# Reading a nanobody interface on a death-on-curing toxin

A glutamate sits on one of the target's helices, just beside a valine and a leucine: a charge at the edge of a greasy patch. The target is a death-on-curing family toxin from a type II toxin-antitoxin system of Microbacteriaceae, and the binder is a nanobody.

Target: MTVYLSAADVAQVIELVMSEPLDASLNDVGLLAGAVARPRAVRDQMDVYPTLPLKAAALLESLARSNALVDGNKRTAWVATNVFLELNHHRTTFTENEAFILVQEVAHGHVRLHDTAERIAARLEAF

Starting nanobody: QVQLQESGGGLVQAGGSLRLSCAASGNFFIFGAMGWYRQAPGKEREFVAAIGLVGLTRYADSVKGRFTISRDNAKNTVYLQMNSLKPEDTAVYYCASDNLEYWGQGTQVTVSS

The predicted pose of the binder on its target:
């Protein structure tokens, strides 16, 4: 059974990443909640994102493209994605540069969701 | 650009305790999963412990129950509390990122009989 992040979990990630009080970093709580909820989306009683890499890609994309934060959306998106994977007993093996490039491409719409998921899956290992 | 600096090593008698620290500095995208490795003279480097972002931990069987890994994300620092030390724990201890991309310089731990 998949363990999902709550908006509160991601708020903790934001505080970690920004090293500032949450109210200084957060533009819009509603946008945050929406972005965090994407991986658990269900249609016709079926997961919209049926695999762990797809769920991770959906989370990454929704947070990286979100204007929920004043700053640090891309870093927050990547940290939250790794926290999500860790709660599901997985880790990624991206180098710093590989991670930065992937997140930049996702944020700017230069990579499709399923391609993002494939790149995550290629570097996904049990924790 | 990322630098890992270990500290806390030294000489201790068997049965004693040491606490190692590993501080990360420089420009990094995230302070992610981290681990400790050790290398005794004439042996290959071996895994000791790892800790993830949310605090999931893994330990080598040889140290389980005696060593505790922890992290302080506000300080970008990882710790290894080593209790009930044995002469076979004598080694250079290295901090590393879990994907082995970054390594520290190492700190010597010597456990005397």
């Amino acid at each position: 059974m998949t363990v999902y992040l709550s908006a509160a979990d991601v708020a903790q990630v934001i505080e970690l990443v920004m090293s500032e009080p949450l109210d200084a970093s957060l533009n819009d709580v509603g946008l945050l909640a929406g972005a965090v909820a994407r991986p658990r989306a269900v249609r016709d009683q079926m997961d919209v994102y049926p695999t762990l890499p797809l769920k991770a890609a959906a989370l990454l994309e929704s947070l990286a493209r979100s204007n929920a934060l004043v700053d640090g959306n891309k870093r927050t998106a990547w940290v939250a994605t790794n926290v999500f994977l860790e709660l599901n007993h997985h880790r990624t093996t991206f180098t710093e540069n590989e991670a930065f490039i992937l997140v930049q491409e996702v944020a700017h719409g230069h990579v499709r969701l399923h391609d993002t998921a494939e790149r995550i899956a290629a570097r996904l290992e049990a924790f | 650009q990322v630098q890992l600096q270990e500290s806390g090593g030294g000489l201790v008698q068997a049965g004693g305790s040491l606490r190692l620290s590993c501080a990360a500095s420089g420009n990094f995208f995230i302070f992610g999963a981290m681990g400790w490795y050790r290398q005794a003279p004439g042996k290959e480097r071996e895994f000791v412990a790892a800790i993830g972002l949310v605090g999931l931990t893994r330990y080598a069987d040889s140290v389980k129950g005696r060593f505790t890994i922890s992290r302080d994300n506000a300080k970008n620092t990882v710790y290894l509390q080593m209790n009930s030390l044995k002469p076979e724990d004598t080694a250079v201890y290295y901090c590393a990122s879990d994907n082995l991309e970054y390594w520290g310089q190492g700190t010597q731990v010597t456990v005397s009989s």

Every structure and binding effect here comes from computation, not experiment. Numbering is sequential along each chain, not by an antibody scheme. Each variant makes two swaps in the template, the best binder so far, so neither swap is tested alone.

## F28D and L53H

Q: Binder F28, in CDR1, grazes target R75 and E96. L53, in CDR2, rests on target V83, and its backbone hydrogen-bonds to that glutamate, E86. Does the binder bind better with F28D and L53H?

A: No, far worse, by prediction. No reliable pose emerges. Both swaps make hydrophobic side chains polar, which may cost packing.

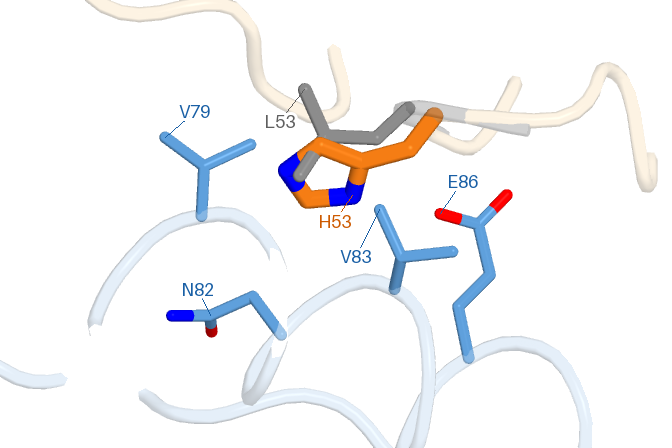
L53H beside target V79, N82, V83 and E86, with the old side chain gray, the new one orange and target residues blue. These views use one predicted model apiece and draw its polar contacts as dashes; the text counts only contacts that most of the models share.

## A33V and L56R

Q: A33, in CDR1, brushes target F127. L56, in CDR2, lies against target E86, H89 and F127, its backbone bonded to E86. How do A33V and L56R affect complex formation?

A: It is predicted to be favoured, and both swaps enter the template. V33 packs against target R91 and F127. R56 keeps the leucine's contacts and adds hydrogen bonds to H89 and the F127 backbone. Arginine probably suits this spot because its stem packs while its tip donates bonds.

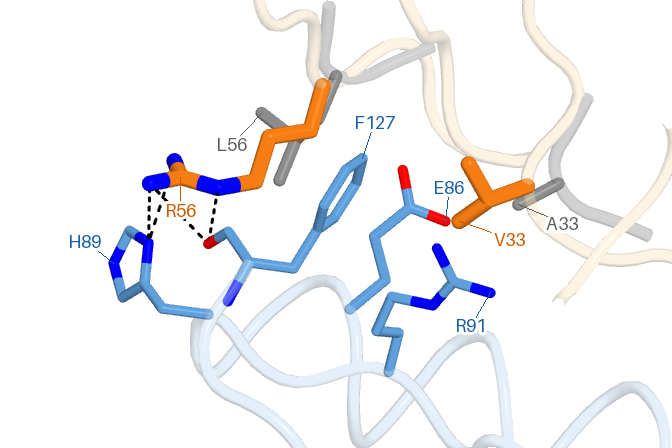
L56R and A33V with target E86, H89, R91 and F127.

## N27T and L53A

Q: N27, in CDR1, only skims target E96, while L53 covers target V83. Are N27T and L53A likely to harm binding?

A: Yes, the predicted harm is large, and the binder finds no convincing placement. Alanine may be too short to cover V83, though N27T could also contribute.

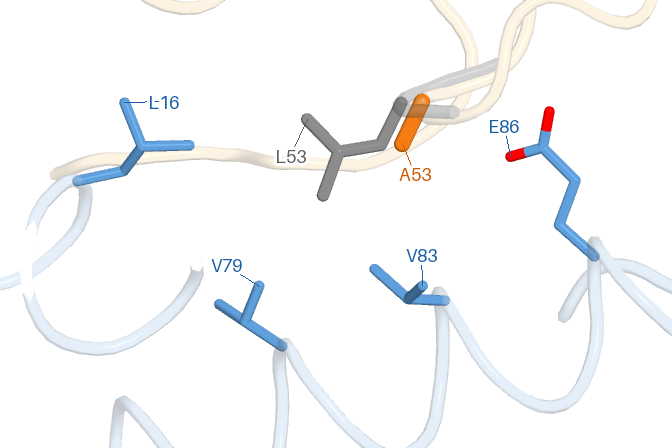
L53A near target L16, V79, V83 and E86.

## F31T and N99F

Q: F31, in CDR1, touches target L16, V17 and V79. N99, in CDR3, hydrogen-bonds to the target backbone at T93 and F94. Do F31T and N99F improve binding?

A: No, modelled binding is much worse, with no dependable pose. Threonine offers less hydrophobic surface, and phenylalanine's side chain cannot make asparagine's hydrogen bonds. Either loss could matter.

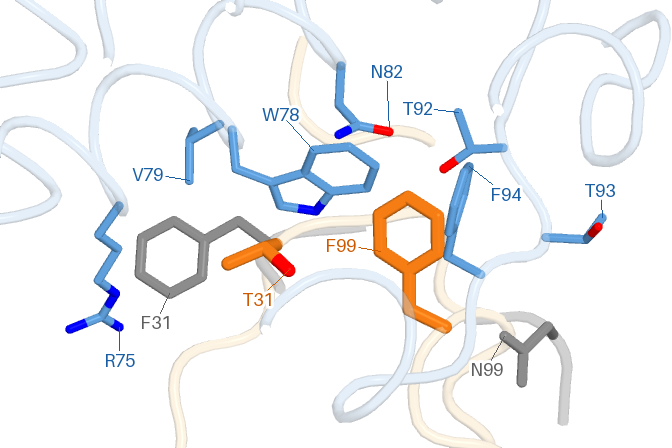
N99F and F31T, laid onto the template's pose, with target W78, V79, T93 and F94.

## I30Y and D98G

Q: I30, in CDR1, leans on target E96 and A99. D98, in CDR3, forms a salt bridge with target R91. What do I30Y and D98G do to complex formation?

A: They are predicted to favour it, and this becomes the template. Y30 lies against target W78, V79 and N82, while binder F31 gives up its contacts. G98 bonds to R91 through its backbone. The ring's broad face and glycine's freedom plausibly outweigh the lost salt bridge.

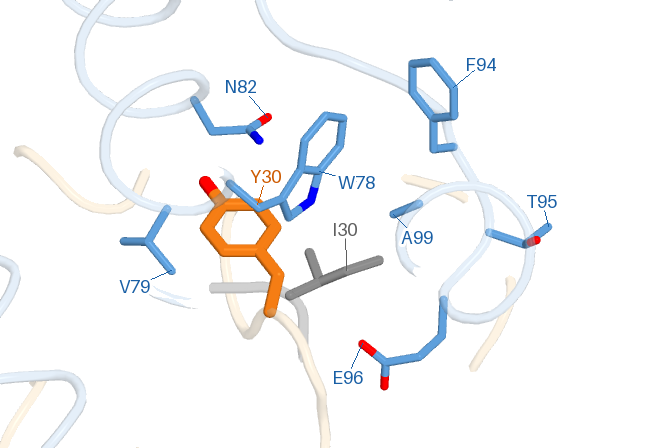
I30Y among target W78, V79, N82, E96 and A99.

## L53K and G55H

Q: L53 now touches target L16, and the backbones of L53 and G55 both bond to target E86. Would L53K and G55H be harmful?

A: Yes, severely so in the prediction, which yields no trustworthy pose. Lysine brings charge to a hydrophobic surface, and histidine may distort the turn around E86.

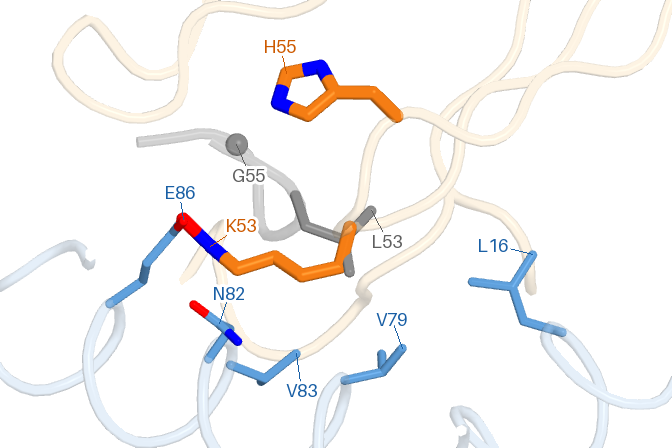
L53K and G55H near target L16, V83 and E86.

## Y30F and L53Q

Q: Y30 rests on target W78, V79 and N82, and L53 on target L16. Is binding better with Y30F and L53Q?

A: No, it is predicted to be worse. F30 keeps the ring's contacts and adds a backbone bond to target E96, but binder Y102 loses its hydrogen bond there. Q53 touches V83 and still holds E86. The lost bond or glutamine's polarity may be responsible.

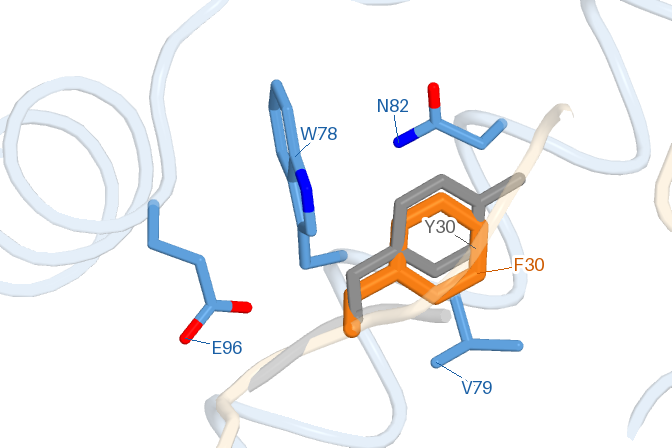
Y30F with target W78, V79, N82 and E96.

## F29Y and Y30P

Q: F29, in CDR1, nestles among target K74, R75, W78, E96, A99, F100 and V103, with Y30 alongside on W78. How does complex formation respond to F29Y and Y30P?

A: It is predicted to be disfavoured. Neither new residue keeps a lasting contact. A hydroxyl may fit that pocket poorly, or proline may reshape the loop.

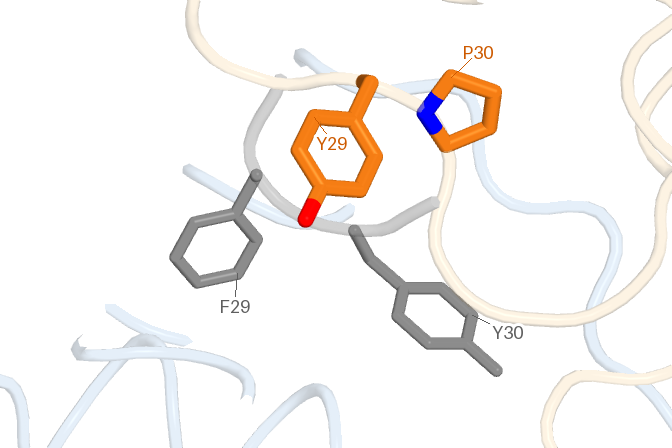
F29Y and Y30P, with the old binder laid onto the new pose and no target residue near enough to draw.

## R56Y and G98E

Q: R56 hydrogen-bonds to target H89 and the F127 backbone, and the G98 backbone to target R91. Are R56Y and G98E likely to hurt?

A: Yes, the computed loss is large. Y56 preserves the packing but drops both of those arginine bonds. E98 makes a salt bridge with R91, which apparently cannot compensate.

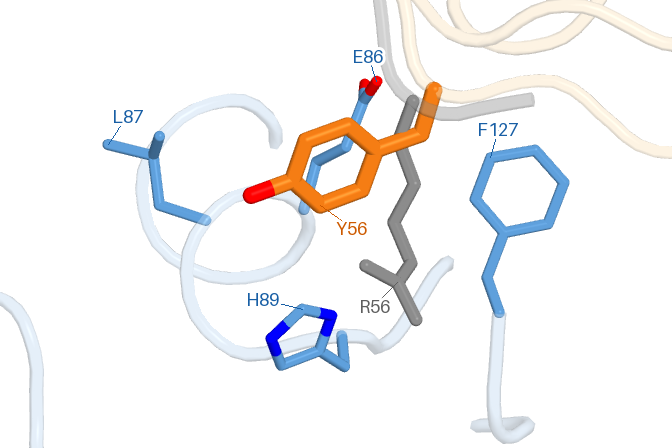
R56Y beside target E86, L87, H89 and F127.

## R56P and G98L

Q: R56 also bonds to target E86 through its backbone, and G98 meets target R91 without a side chain. Does binding improve with R56P and G98L?

A: No, the prediction is far worse. L98 keeps the R91 bond and adds packing. P56 still touches E86 and F127, but both it and binder G55 lose their bonds to E86. Proline has no backbone NH to donate, a likely cause.

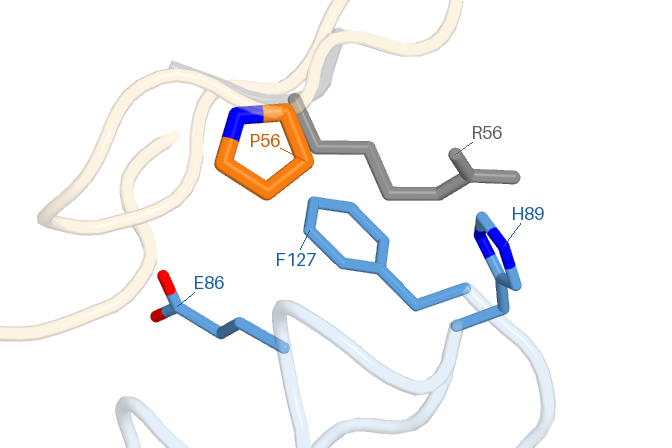
R56P with target E86, H89 and F127.

## F29L and G98P

Q: F29 fills the pocket beside target W78, and G98 bonds to target R91. What is the effect of F29L and G98P on complex formation?

A: It is predicted to be strongly disfavoured. L29 only brushes target V79 and E96, and P98 has no stable contact. Leucine may underfill the pocket, and proline may deny CDR3 its shape.

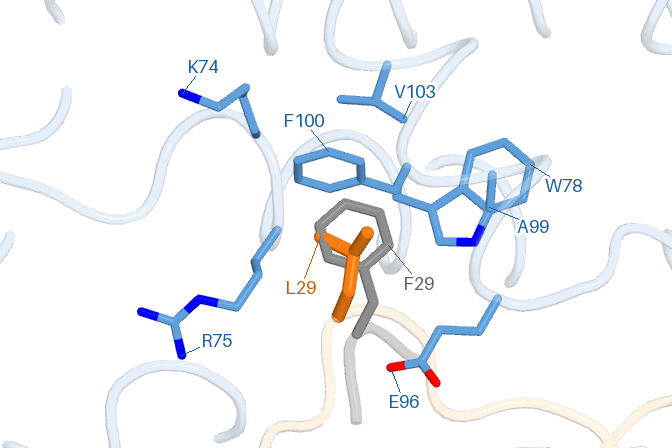
L29 and the F29 it replaces, with target R75, W78, E96 and F100.

## Y30R and Y102V

Q: Y30 lies on target W78, V79 and N82. Y102, in CDR3, hydrogen-bonds to target E96. Should we expect harm from Y30R and Y102V?

A: Yes, a great deal is predicted. Neither replacement stays in touch with the target. Arginine probably suits that largely hydrophobic face badly, and valine has no hydroxyl for E96.

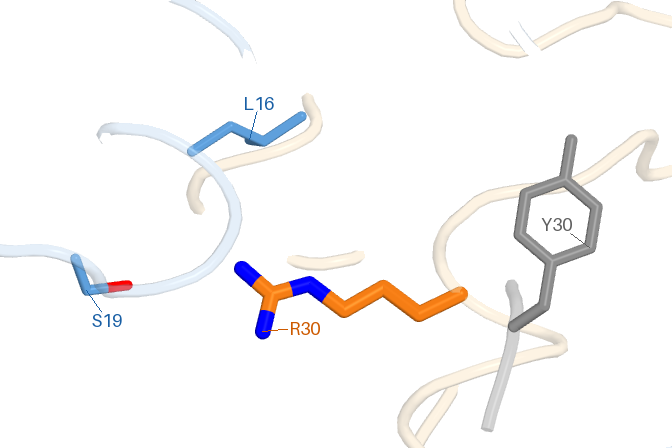
Y30R, with the old binder laid onto the new pose, near target L16 and S19.

## F29G and R58N

Q: F29 sits against target W78 and F100, and R58, in CDR2, against target F127. Do F29G and R58N give better binding?

A: No, predicted binding is worse. N58 still reaches F127, whereas G29 makes no persistent contact, so the missing ring is the likelier cause.

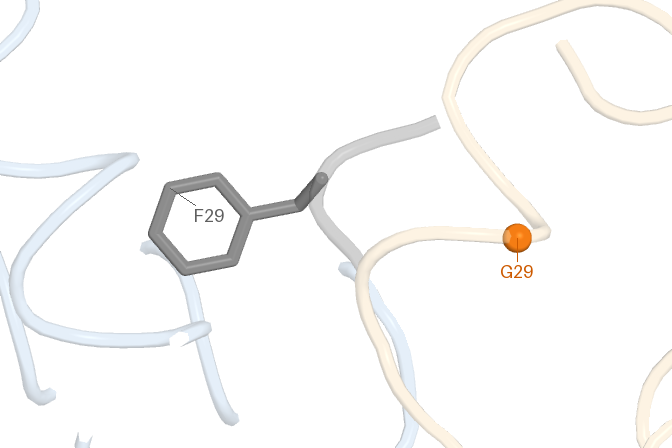
F29G, with the old binder laid onto the new pose and no target residue within drawing range.

## F29W and I51Y

Q: F29 packs into its pocket and bonds through its backbone to target E96. I51, in CDR2, grazes target F127. How does the complex fare with F29W and I51Y?

A: Its formation is predicted to be heavily disfavoured. W29 retains much of the packing but loses the E96 bond, and Y51 makes no steady contact. Binder L53 and V54 lose their bonds to target E86, suggesting that added bulk displaces CDR2.

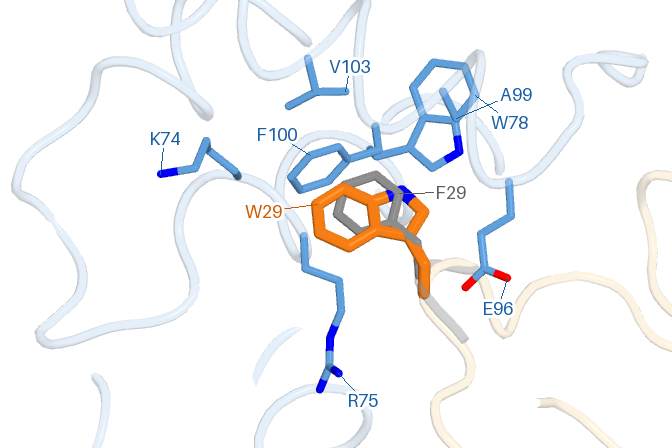
F29W among target R75, W78, E96, F100 and V103.

## G55T and Y102H

Q: The G55 backbone bonds to target E86, and Y102 to target E96. Are G55T and Y102H likely to be harmful?

A: Yes, very harmful, as modelled. Each new residue merely brushes its glutamate. Branched threonine may strain the turn, and histidine may fall short of tyrosine's reach.

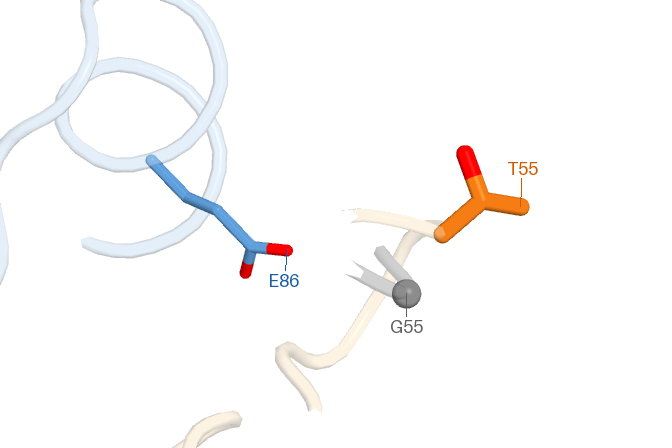
G55T beside target E86.

## G32P and L100G

Q: Neither G32, in CDR1, nor binder L100, in CDR3, touches the target consistently. Does the binder bind better with G32P and L100G?

A: Yes, better, by prediction, and both swaps are kept. P32 packs against target N82, while G100 remains out of contact. CDR1 rearranges: F29 moves to target R75 and V79, and Y30 to target E96, A99 and F100. Proline may stiffen the loop usefully, but the contacts cannot explain any part G100 plays.

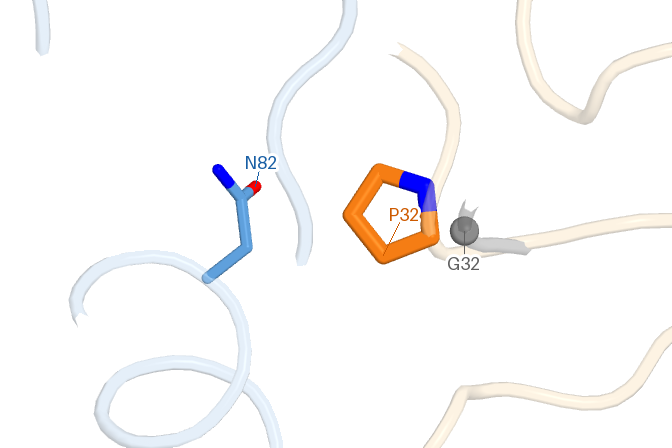
G32P beside target N82.

## What the target wants

The best design carries I30Y, G32P, A33V, L56R, D98G and L100G. It is predicted to bind far better than the start, with a confidently modelled interface.

Final nanobody: QVQLQESGGGLVQAGGSLRLSCAASGNFFYFPVMGWYRQAPGKEREFVAAIGLVGRTRYADSVKGRFTISRDNAKNTVYLQMNSLKPEDTAVYYCASGNGEYWGQGTQVTVSS

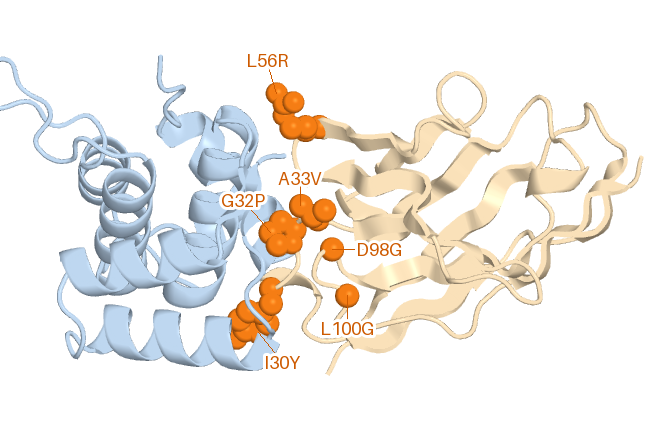
The final complex, with the target pale blue, the binder pale orange and side chains changed from the start as orange spheres.

The predictions favor a CDR2 backbone, binder positions 53 to 56, wrapped around target E86. It goes with leucine at 53 over target V83, glycine at 55, and arginine at 56 reaching target H89 and F127.

In CDR1 they favor F29 and Y30 against the helical surface around target W78, although the rings' exact seats vary, with P32 on target N82 and V33 against target R91 and F127. In CDR3 they favor glycine at 98 beside target R91, N99 bonding to the target backbone, and Y102 bonding to target E96.

Because swaps came in pairs, the cautions are inferences. Avoid polar or tiny side chains at binder position 53, replacing the phenylalanine at 29, side chains at 55, and proline at 30, 56 or 98. Above all, the predictions discourage giving up the hydrogen bonds to target E86.